Researcher: The target is an SprT-like domain-containing protein from Arcanobacterium.

Target sequence: MNLDDAYRMGRRLMDQHGLAEWTLEFDRAKRRAGATHFAHTKITLSRALTEACPETTVRDTILHEIAHAIVGPRHGHDDVWRRTCVKIGGTGAARLEGAPQIPGAWVGKCPAGHEIQRHRRPTRPMSCATCQPKRFSAEHQFVWRRRLGAADQA

Starting minibinder: MEDFYGTQAFENLMEWAEEEADDKDIIIEIFLTEDGIVVNFYVLGDSSPFSMYFSEEEFEKKFQ

The predicted pose of the binder on its target:
């Protein structure tokens, strides 16, 4: 998408959703499409990814960041953020649909059976926040095992 | 760590988390405790969020 067009669209969307005093800028991020900077009341878009993406993708990235700015820094991808994102015209998905997904080499499973993946073995203890969302819980830690293949269905 | 949200430390934590998860779209929550900091991470490719614990000293050294 042309960067001047992306700026105008982003500025219009931010003004429509109560962020008229927030700034919109491009940054040098190569993997992060957008970011919300509460300390500086600023939204940034990746220059490289914005140039490489169609308007629909850039619009959804902008609305994703606007939703974070609206709900505040104390909300993650929770129901409040998701409902806000959908309400303002975003997908409510945190990631682009249809992008290639490479399975992680490491599978983490909590005692309740929740699973996550990583490409590299985590170096720190990780507890399941589905089981205990408000504290680190040794009782609910993910146990990490290297993926050996799909045929082993234990 | 009272007004952590909207700080440079918050942004440094986000960049670290994106590198560790190899994912660009991460949301965090922070809970201050008597003896440290608990961070919840919501990673797009994960079916469950996860928590990590940091001492105040470690968090400050790592992200500030």
């Amino acid at each position: 998408m042309n960067l001047d067009d992306a700026y105008r669209m982003g500025r219009r969307l931010m003004d429509q959703h109560g962020l008229a005093e927030w700034t919109l800028e491009f940054d040098r991020a190569k993997r992060r499409a957008g970011a919300t900077h509460f300390a500086h009341t600023k939204i940034t878009l990746s220059r490289a990814l914005t140039e490489a993406c169609p308007e629909t993708t850039v619009r959804d990235t902008i609305l994703h960041e606007i939703a974070h700015a609206i709900v505040g820094p104390r909300h993650g991808h929770d129901d409040v953020w998701r409902r806000t994102c959908v309400k303002i015209g975003g997908t409510g998905a945190a990631r682009l649909e249809g992008a290639p997904q490479i399975p992680g080499a490491w599978v983490g499973k909590c005692p309740a059976g929740h699973e996550i993946q990583r490409h590299r073995r985590p170096t720190r203890p990780m507890s399941c926040a589905t089981c205990q969302p408000k504290r680190f819980s040794a009782e609910h830690q993910f146990v990490w095992r290297r993926r050996l293949g799909a045929a082993d269905q234990a | 760590m009272e007004d952590f949200y909207g700080t440079q430390a918050f942004e440094n934590l986000m960049e670290w988390a994106e590198e560790e998860a190899d994912d660009k779209d991460i949301i965090i929550e922070i809970f201050l405790t008597e003896d440290g900091i608990v961070v919840n991470f919501y990673v797009l490719g994960d079916s469950s969020p996860f928590s990590m614990y940091f001492s105040e000293e470690e968090f400050e050294k790592k992200f500030q």

Modeller: None of these binders has been made or tested; all structures and binding effects are predictions.

Researcher: In which direction does Glu58Val move binding, with the starting design as the template?

Modeller: Downward: predicted binding deteriorates. Glu58, in the binder's second helix, forms a salt bridge with target Arg124. Valine is short and uncharged and only grazes that arginine, so losing the charge pair probably explains the drop.

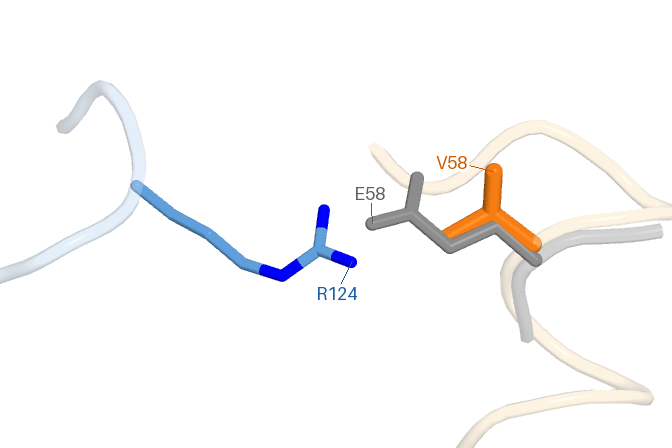
Glu58Val beside target Arg124, with the old side chain gray, the new one orange and the target blue. Throughout, dashed lines are the polar contacts of just the one model drawn; the text follows the consensus of the predictions, so the two can differ.

Researcher: Do Ser48Gly and Met52Val together hurt binding?

Modeller: Yes, severely, in the prediction. The binder's loop residue Ser48 rests against target His114 and hydrogen-bonds to Thr130; glycine does neither. In the third strand, Met52 lies against target Arg124 and Met126, while the shorter valine reaches only Arg124. Either loss could be responsible.

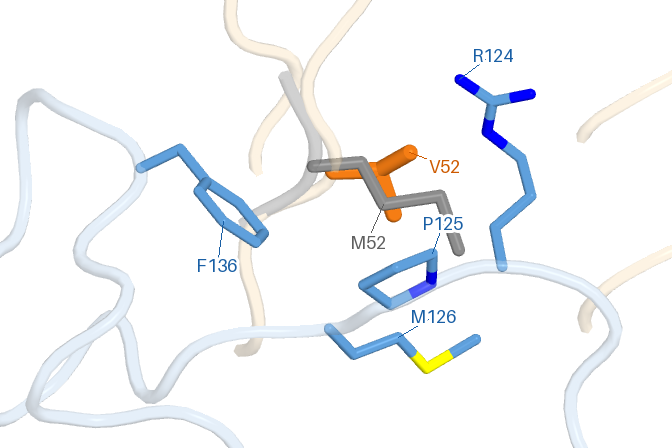
Met52Val with target Arg124, Pro125, Met126 and Phe136.

Researcher: Does Gly6Leu with Asp46Pro help or hurt?

Modeller: It greatly hurts predicted binding, and no reliable bound arrangement emerges. Both are binder loop positions. Gly6 only brushes target Phe38 and Ala39, whereas Asp46 contacts target Ile116 and forms a salt bridge with Arg118. Proline removes that charge, and both substitutions restrict the backbone, but their effects cannot be separated.

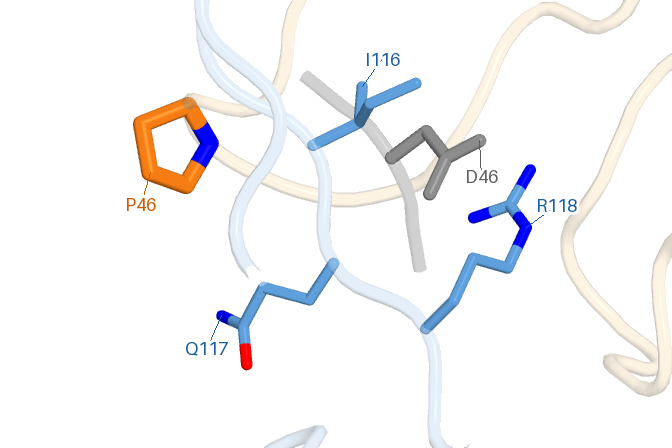
Asp46Pro with target Ile116, Gln117 and Arg118.

Researcher: Would Asn40Asp plus Ser51Ala weaken the binder's grip?

Modeller: Yes, the expected grip is far weaker, with no trustworthy placement on the target. Asn40, in the binder's second strand, hydrogen-bonds to the backbone of target Pro133, and aspartate lacks its donor group. Third-strand Ser51 pairs backbone to backbone with target Ser127 and touches Phe136. Alanine could in principle keep that pairing, but neither substitution is isolated.

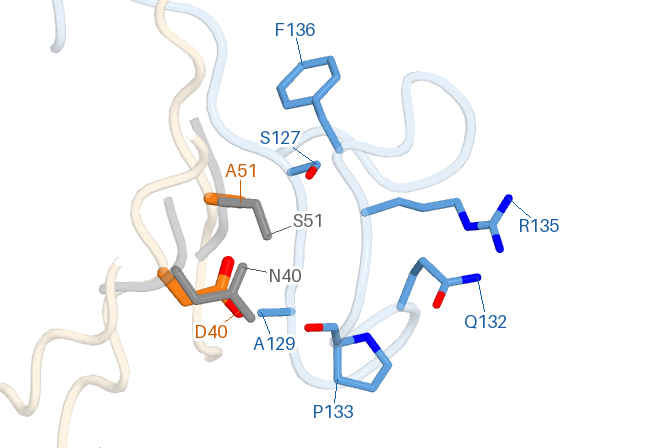
Asn40Asp and Ser51Ala with target Ser127, Pro133 and Phe136.

Researcher: What's the binding outcome of Tyr5Phe with Glu29Tyr?

Modeller: A large predicted reduction. Binder loop residue 5 moves from target Pro73 and Arg74 to Ala39 and His40. First-strand Glu29 has no stable contact, while its tyrosine replacement meets target Phe38, Pro73 and Arg74 and hydrogen-bonds to the backbones of Pro73 and His75. These added contacts leave the decline unexplained.

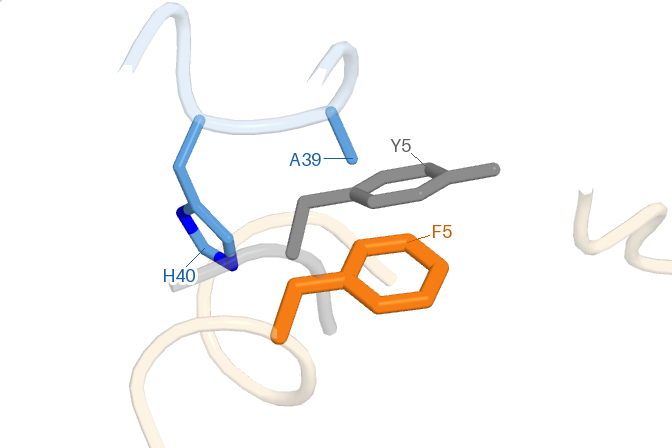
Tyr5Phe with target Ala39 and His40.

Researcher: Where does Ala21Leu stand relative to the template?

Modeller: Ahead in predicted binding, so it becomes the template. Ala21, in the binder's first helix, grazes target Arg118; leucine also reaches Arg120 and Met126, though lightly. Binder Glu20 gains a hydrogen bond to the backbone of target Thr123. The larger nonpolar side chain may help seat this end of the helix.

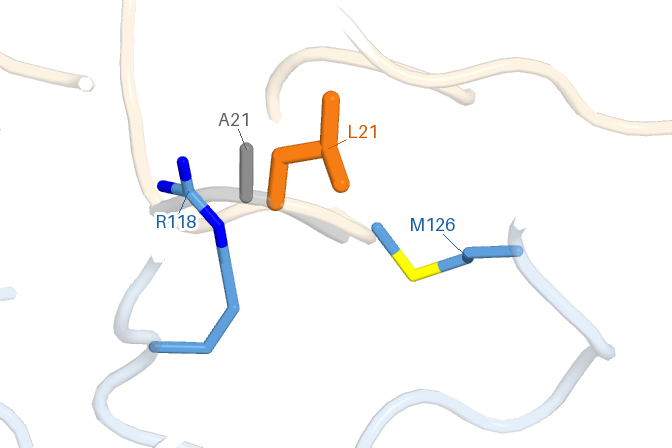
Ala21Leu with target Arg118 and Met126.

Researcher: Which way does binding go with Trp16His?

Modeller: Downward, as modelled. Trp16, in the binder's first helix, lies against target Arg124, while histidine makes no lasting contact. A broad aromatic ring suits arginine's flat charged group, and the smaller ring probably cannot cover it.

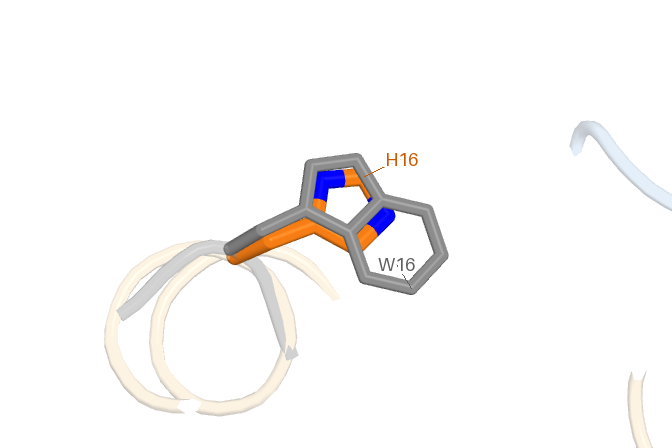
Trp16His on the binder.

Researcher: Do Asp23Ala and Ser48His hurt binding?

Modeller: No, they are predicted to help, and both loop substitutions join the template. Binder Asp23 gives up salt bridges with target Arg31 and Arg118, and alanine finds no regular partner. Binder His48 keeps serine's hydrogen bond to target Thr130 and adds packing against His114, which the preceding template lacks. That ring contact may outweigh the losses, which include hydrogen bonds from binder Glu20 and Ser47, but neither substitution can be credited alone.

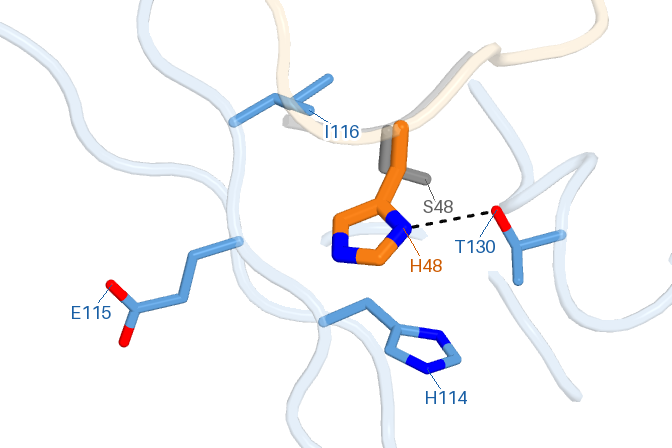
Ser48His with target His114, Glu115, Ile116 and Thr130.

Researcher: Does Leu21Ser help or hurt?

Modeller: It hurts computed binding. Leucine skims target Arg118 and Arg120, serine only Arg118, and binder Glu20 loses its backbone hydrogen bond to target Arg120. With both alanine and serine trailing leucine, nonpolar bulk seems useful here, perhaps for positioning the helix.

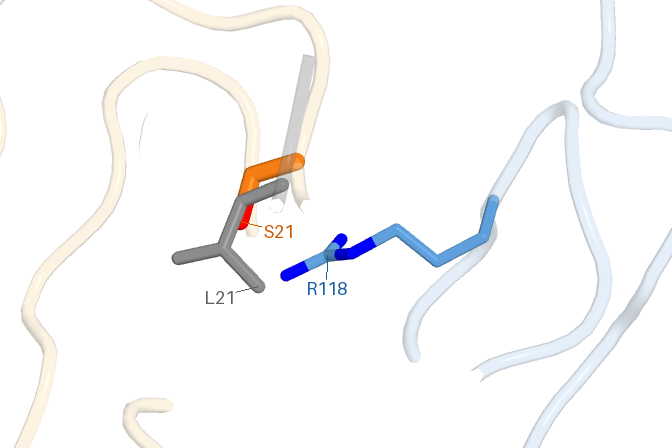
Leu21Ser beside target Arg118.

Researcher: Would Pro49Val loosen the binder's grip?

Modeller: Yes, it is expected to weaken binding. Either residue in this binder loop sits against target Ala129 and shares a backbone hydrogen bond with it, so local contacts give no explanation. Elsewhere, binder Asp25 loses its packing against target His77. Proline's rigid ring may hold the loop in a useful shape.

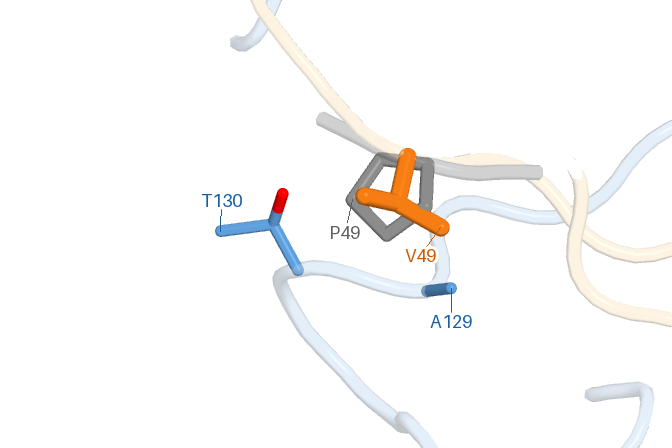
Pro49Val with target Ala129 and Thr130.

Researcher: What's the outcome of Glu18Arg?

Modeller: No meaningful shift in predicted binding, so the template keeps Glu18. Both side chains, on the binder's first helix, make only glancing contact with target Arg32, which is probably why reversing the charge matters so little.

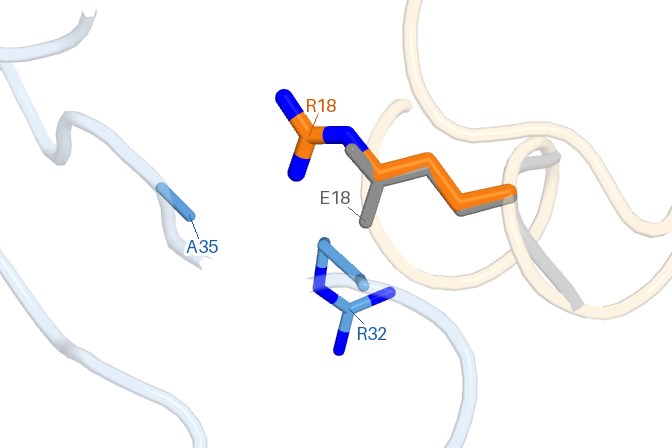
Glu18Arg with target Arg32 and Ala35.

Researcher: Where does the variant with Glu15Lys and Asp46Gln stand?

Modeller: Far behind the template in modelled binding. In the binder's first helix, residue 15 loses a faint contact with target Arg32. Binder residue 46 trades target Ile116 and the Arg118 salt bridge for packing and a hydrogen bond at Gln117, and the binder shifts position. Both variants lacking Asp46 fare badly, suggesting its charge matters, though each carries a second substitution.

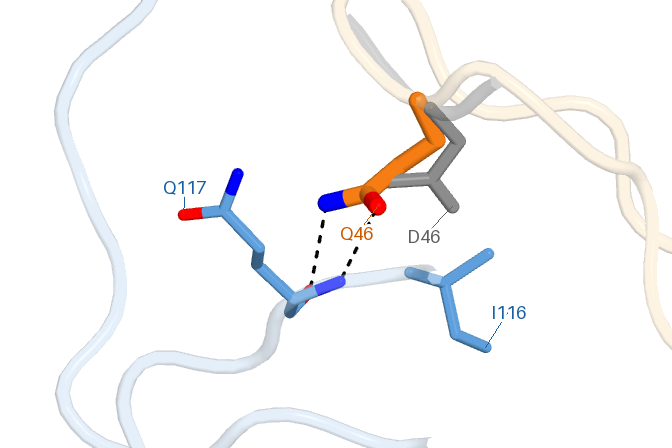
Asp46Gln with target Ile116 and Gln117.

Researcher: In which direction do Thr7Trp and Phe10Leu move binding?

Modeller: Neither way in the prediction, and the template stays. These positions in the binder's first helix have no persistent target contact before or after. Binder Asp22 gains contacts with target Ala29 and Lys30, while binder Asp25 loses packing against target His77, with no evident net effect.

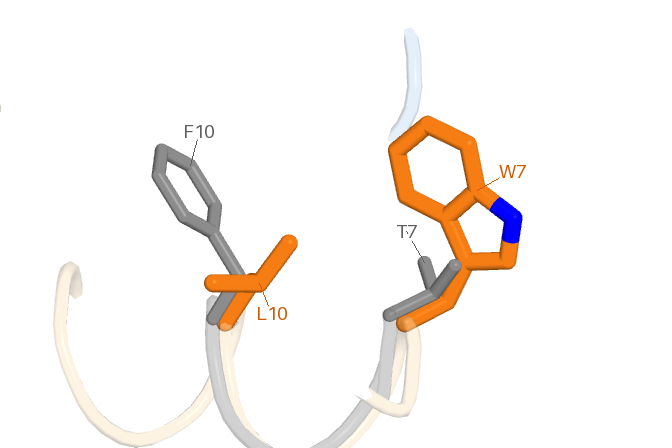
Thr7Trp and Phe10Leu on the binder.

Researcher: Do Phe4Gln and Pro49Leu hurt binding?

Modeller: Yes, predicted binding falls. Binder loop residue 4 has no settled contact in either form. Leu49 keeps proline's contacts with target Ala129 and adds a backbone hydrogen bond to Thr130, but binder Ser51 loses its packing against target Phe136. This again fits a shaping role for proline, although Phe4Gln could contribute.

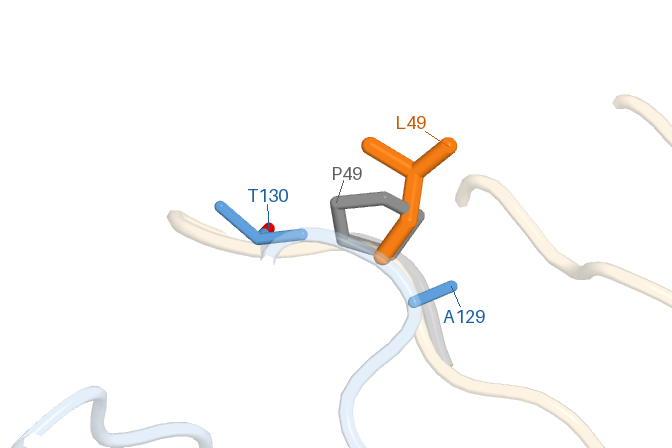
Pro49Leu with target Ala129 and Thr130.

Researcher: Does Glu11Leu help or hurt?

Modeller: Neither, as computed, so it is not carried forward. This position in the binder's first helix does not consistently engage the target with either side chain. Binder Asp25 loses its hydrogen bond to target His77 at no apparent cost.

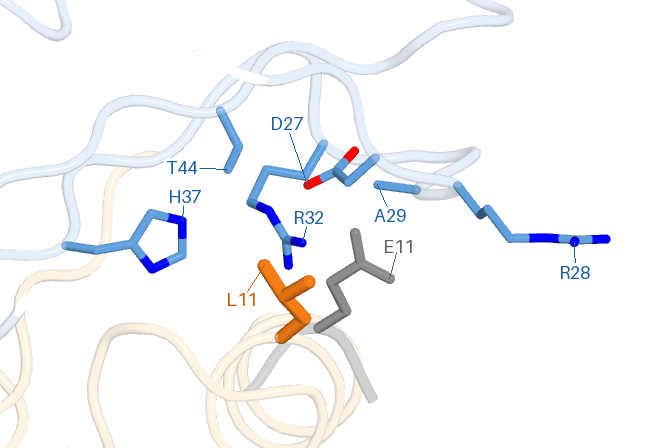
Glu11Leu with target Arg28, Arg32 and His37.

Researcher: Would Glu18Gln with Phe50Tyr hurt the grip?

Modeller: Yes, weaker binding is predicted. Binder residue 18 goes from brushing target Arg32 to hydrogen-bonding with it through its own backbone. In the binder's third strand, tyrosine keeps phenylalanine's contacts with target Ile116, Met126 and Phe142. Binder Glu19 gains a salt bridge with target Arg32, but binder Asp46 loses its bridge with target Arg118. That loss, or a hydroxyl on a nonpolar patch, may explain the decline; neither substitution is isolated.

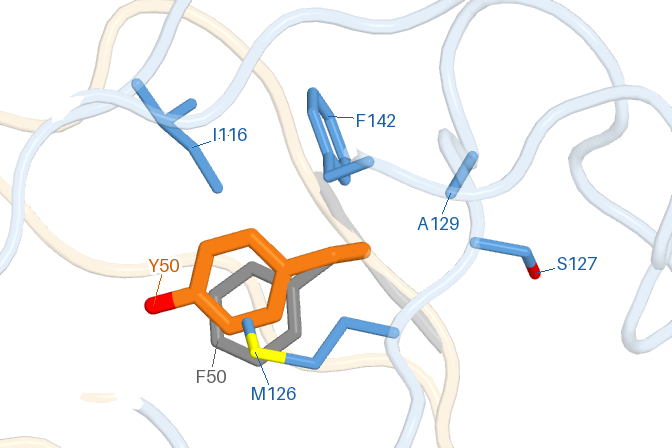
Phe50Tyr with target Ile116, Met126 and Phe142.

Researcher: Where does Tyr5His stand against the template?

Modeller: Level in predicted binding, and it is not kept. In this template, binder loop residue Tyr5 has no stable partner. Histidine lies against target His37, Ala39 and His40, and its backbone hydrogen-bonds to His37. Binder Glu29 and Tyr42 also reach target Pro73, while binder Asp25 leaves target His77. The gains and losses may simply cancel.

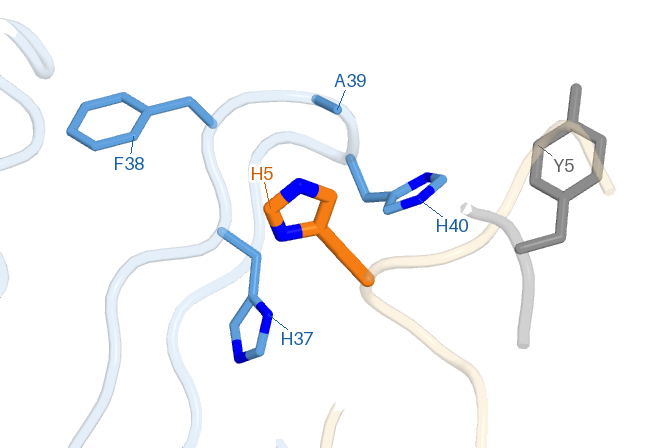
Tyr5His with target His37, Phe38, Ala39 and His40.

Researcher: Which design is best overall?

Modeller: The one carrying Ala21Leu, Asp23Ala and Ser48His. It is predicted to bind far better than the starting design, with a confidently modelled interface.

Final sequence: MEDFYGTQAFENLMEWAEEELDAKDIIIEIFLTEDGIVVNFYVLGDSHPFSMYFSEEEFEKKFQ

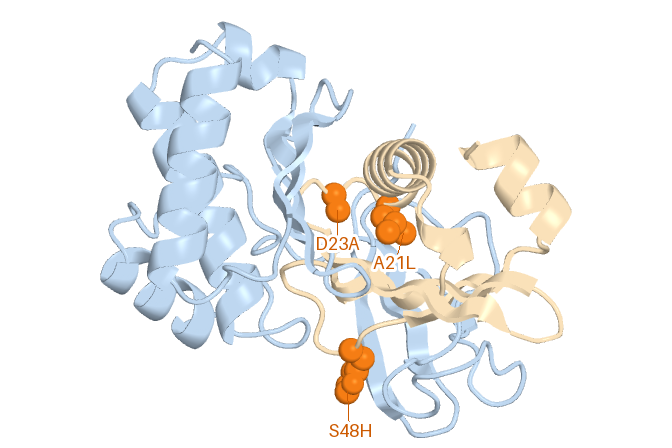
The whole final complex, with the target pale blue, the binder pale orange and the Leu21, Ala23 and His48 side chains as orange spheres.

Researcher: What does this target want from a binder?

Modeller: The predictions favor an interface centred on binder residues 46 to 54, with the backbones of Pro49, Ser51 and Tyr53 hydrogen-bonded to target Ala129, Ser127 and Arg124. Along that stretch they favor an acid at 46 facing target Arg118, histidine at 48 for target His114 and Thr130, and rigid proline at 49. Phenylalanine at 50 and a long nonpolar side chain at 52 cover target Met126. Nearby, a hydrogen-bond donor at binder position 40 suits the backbone of target Pro133. Apart from proline, these side-chain preferences rest on paired substitutions and are less certain.

Single substitutions support a large aromatic at binder position 16 and an acid at 58, both meeting target Arg124, and nonpolar bulk at 21. Binder positions 7, 10, 11 and 18 appear more tolerant. The predictions argue against neutralizing the acids at 46 and 58, shrinking residues 16 or 21, replacing Pro49, or counting on extra contacts around target His37 and Pro73 to improve binding.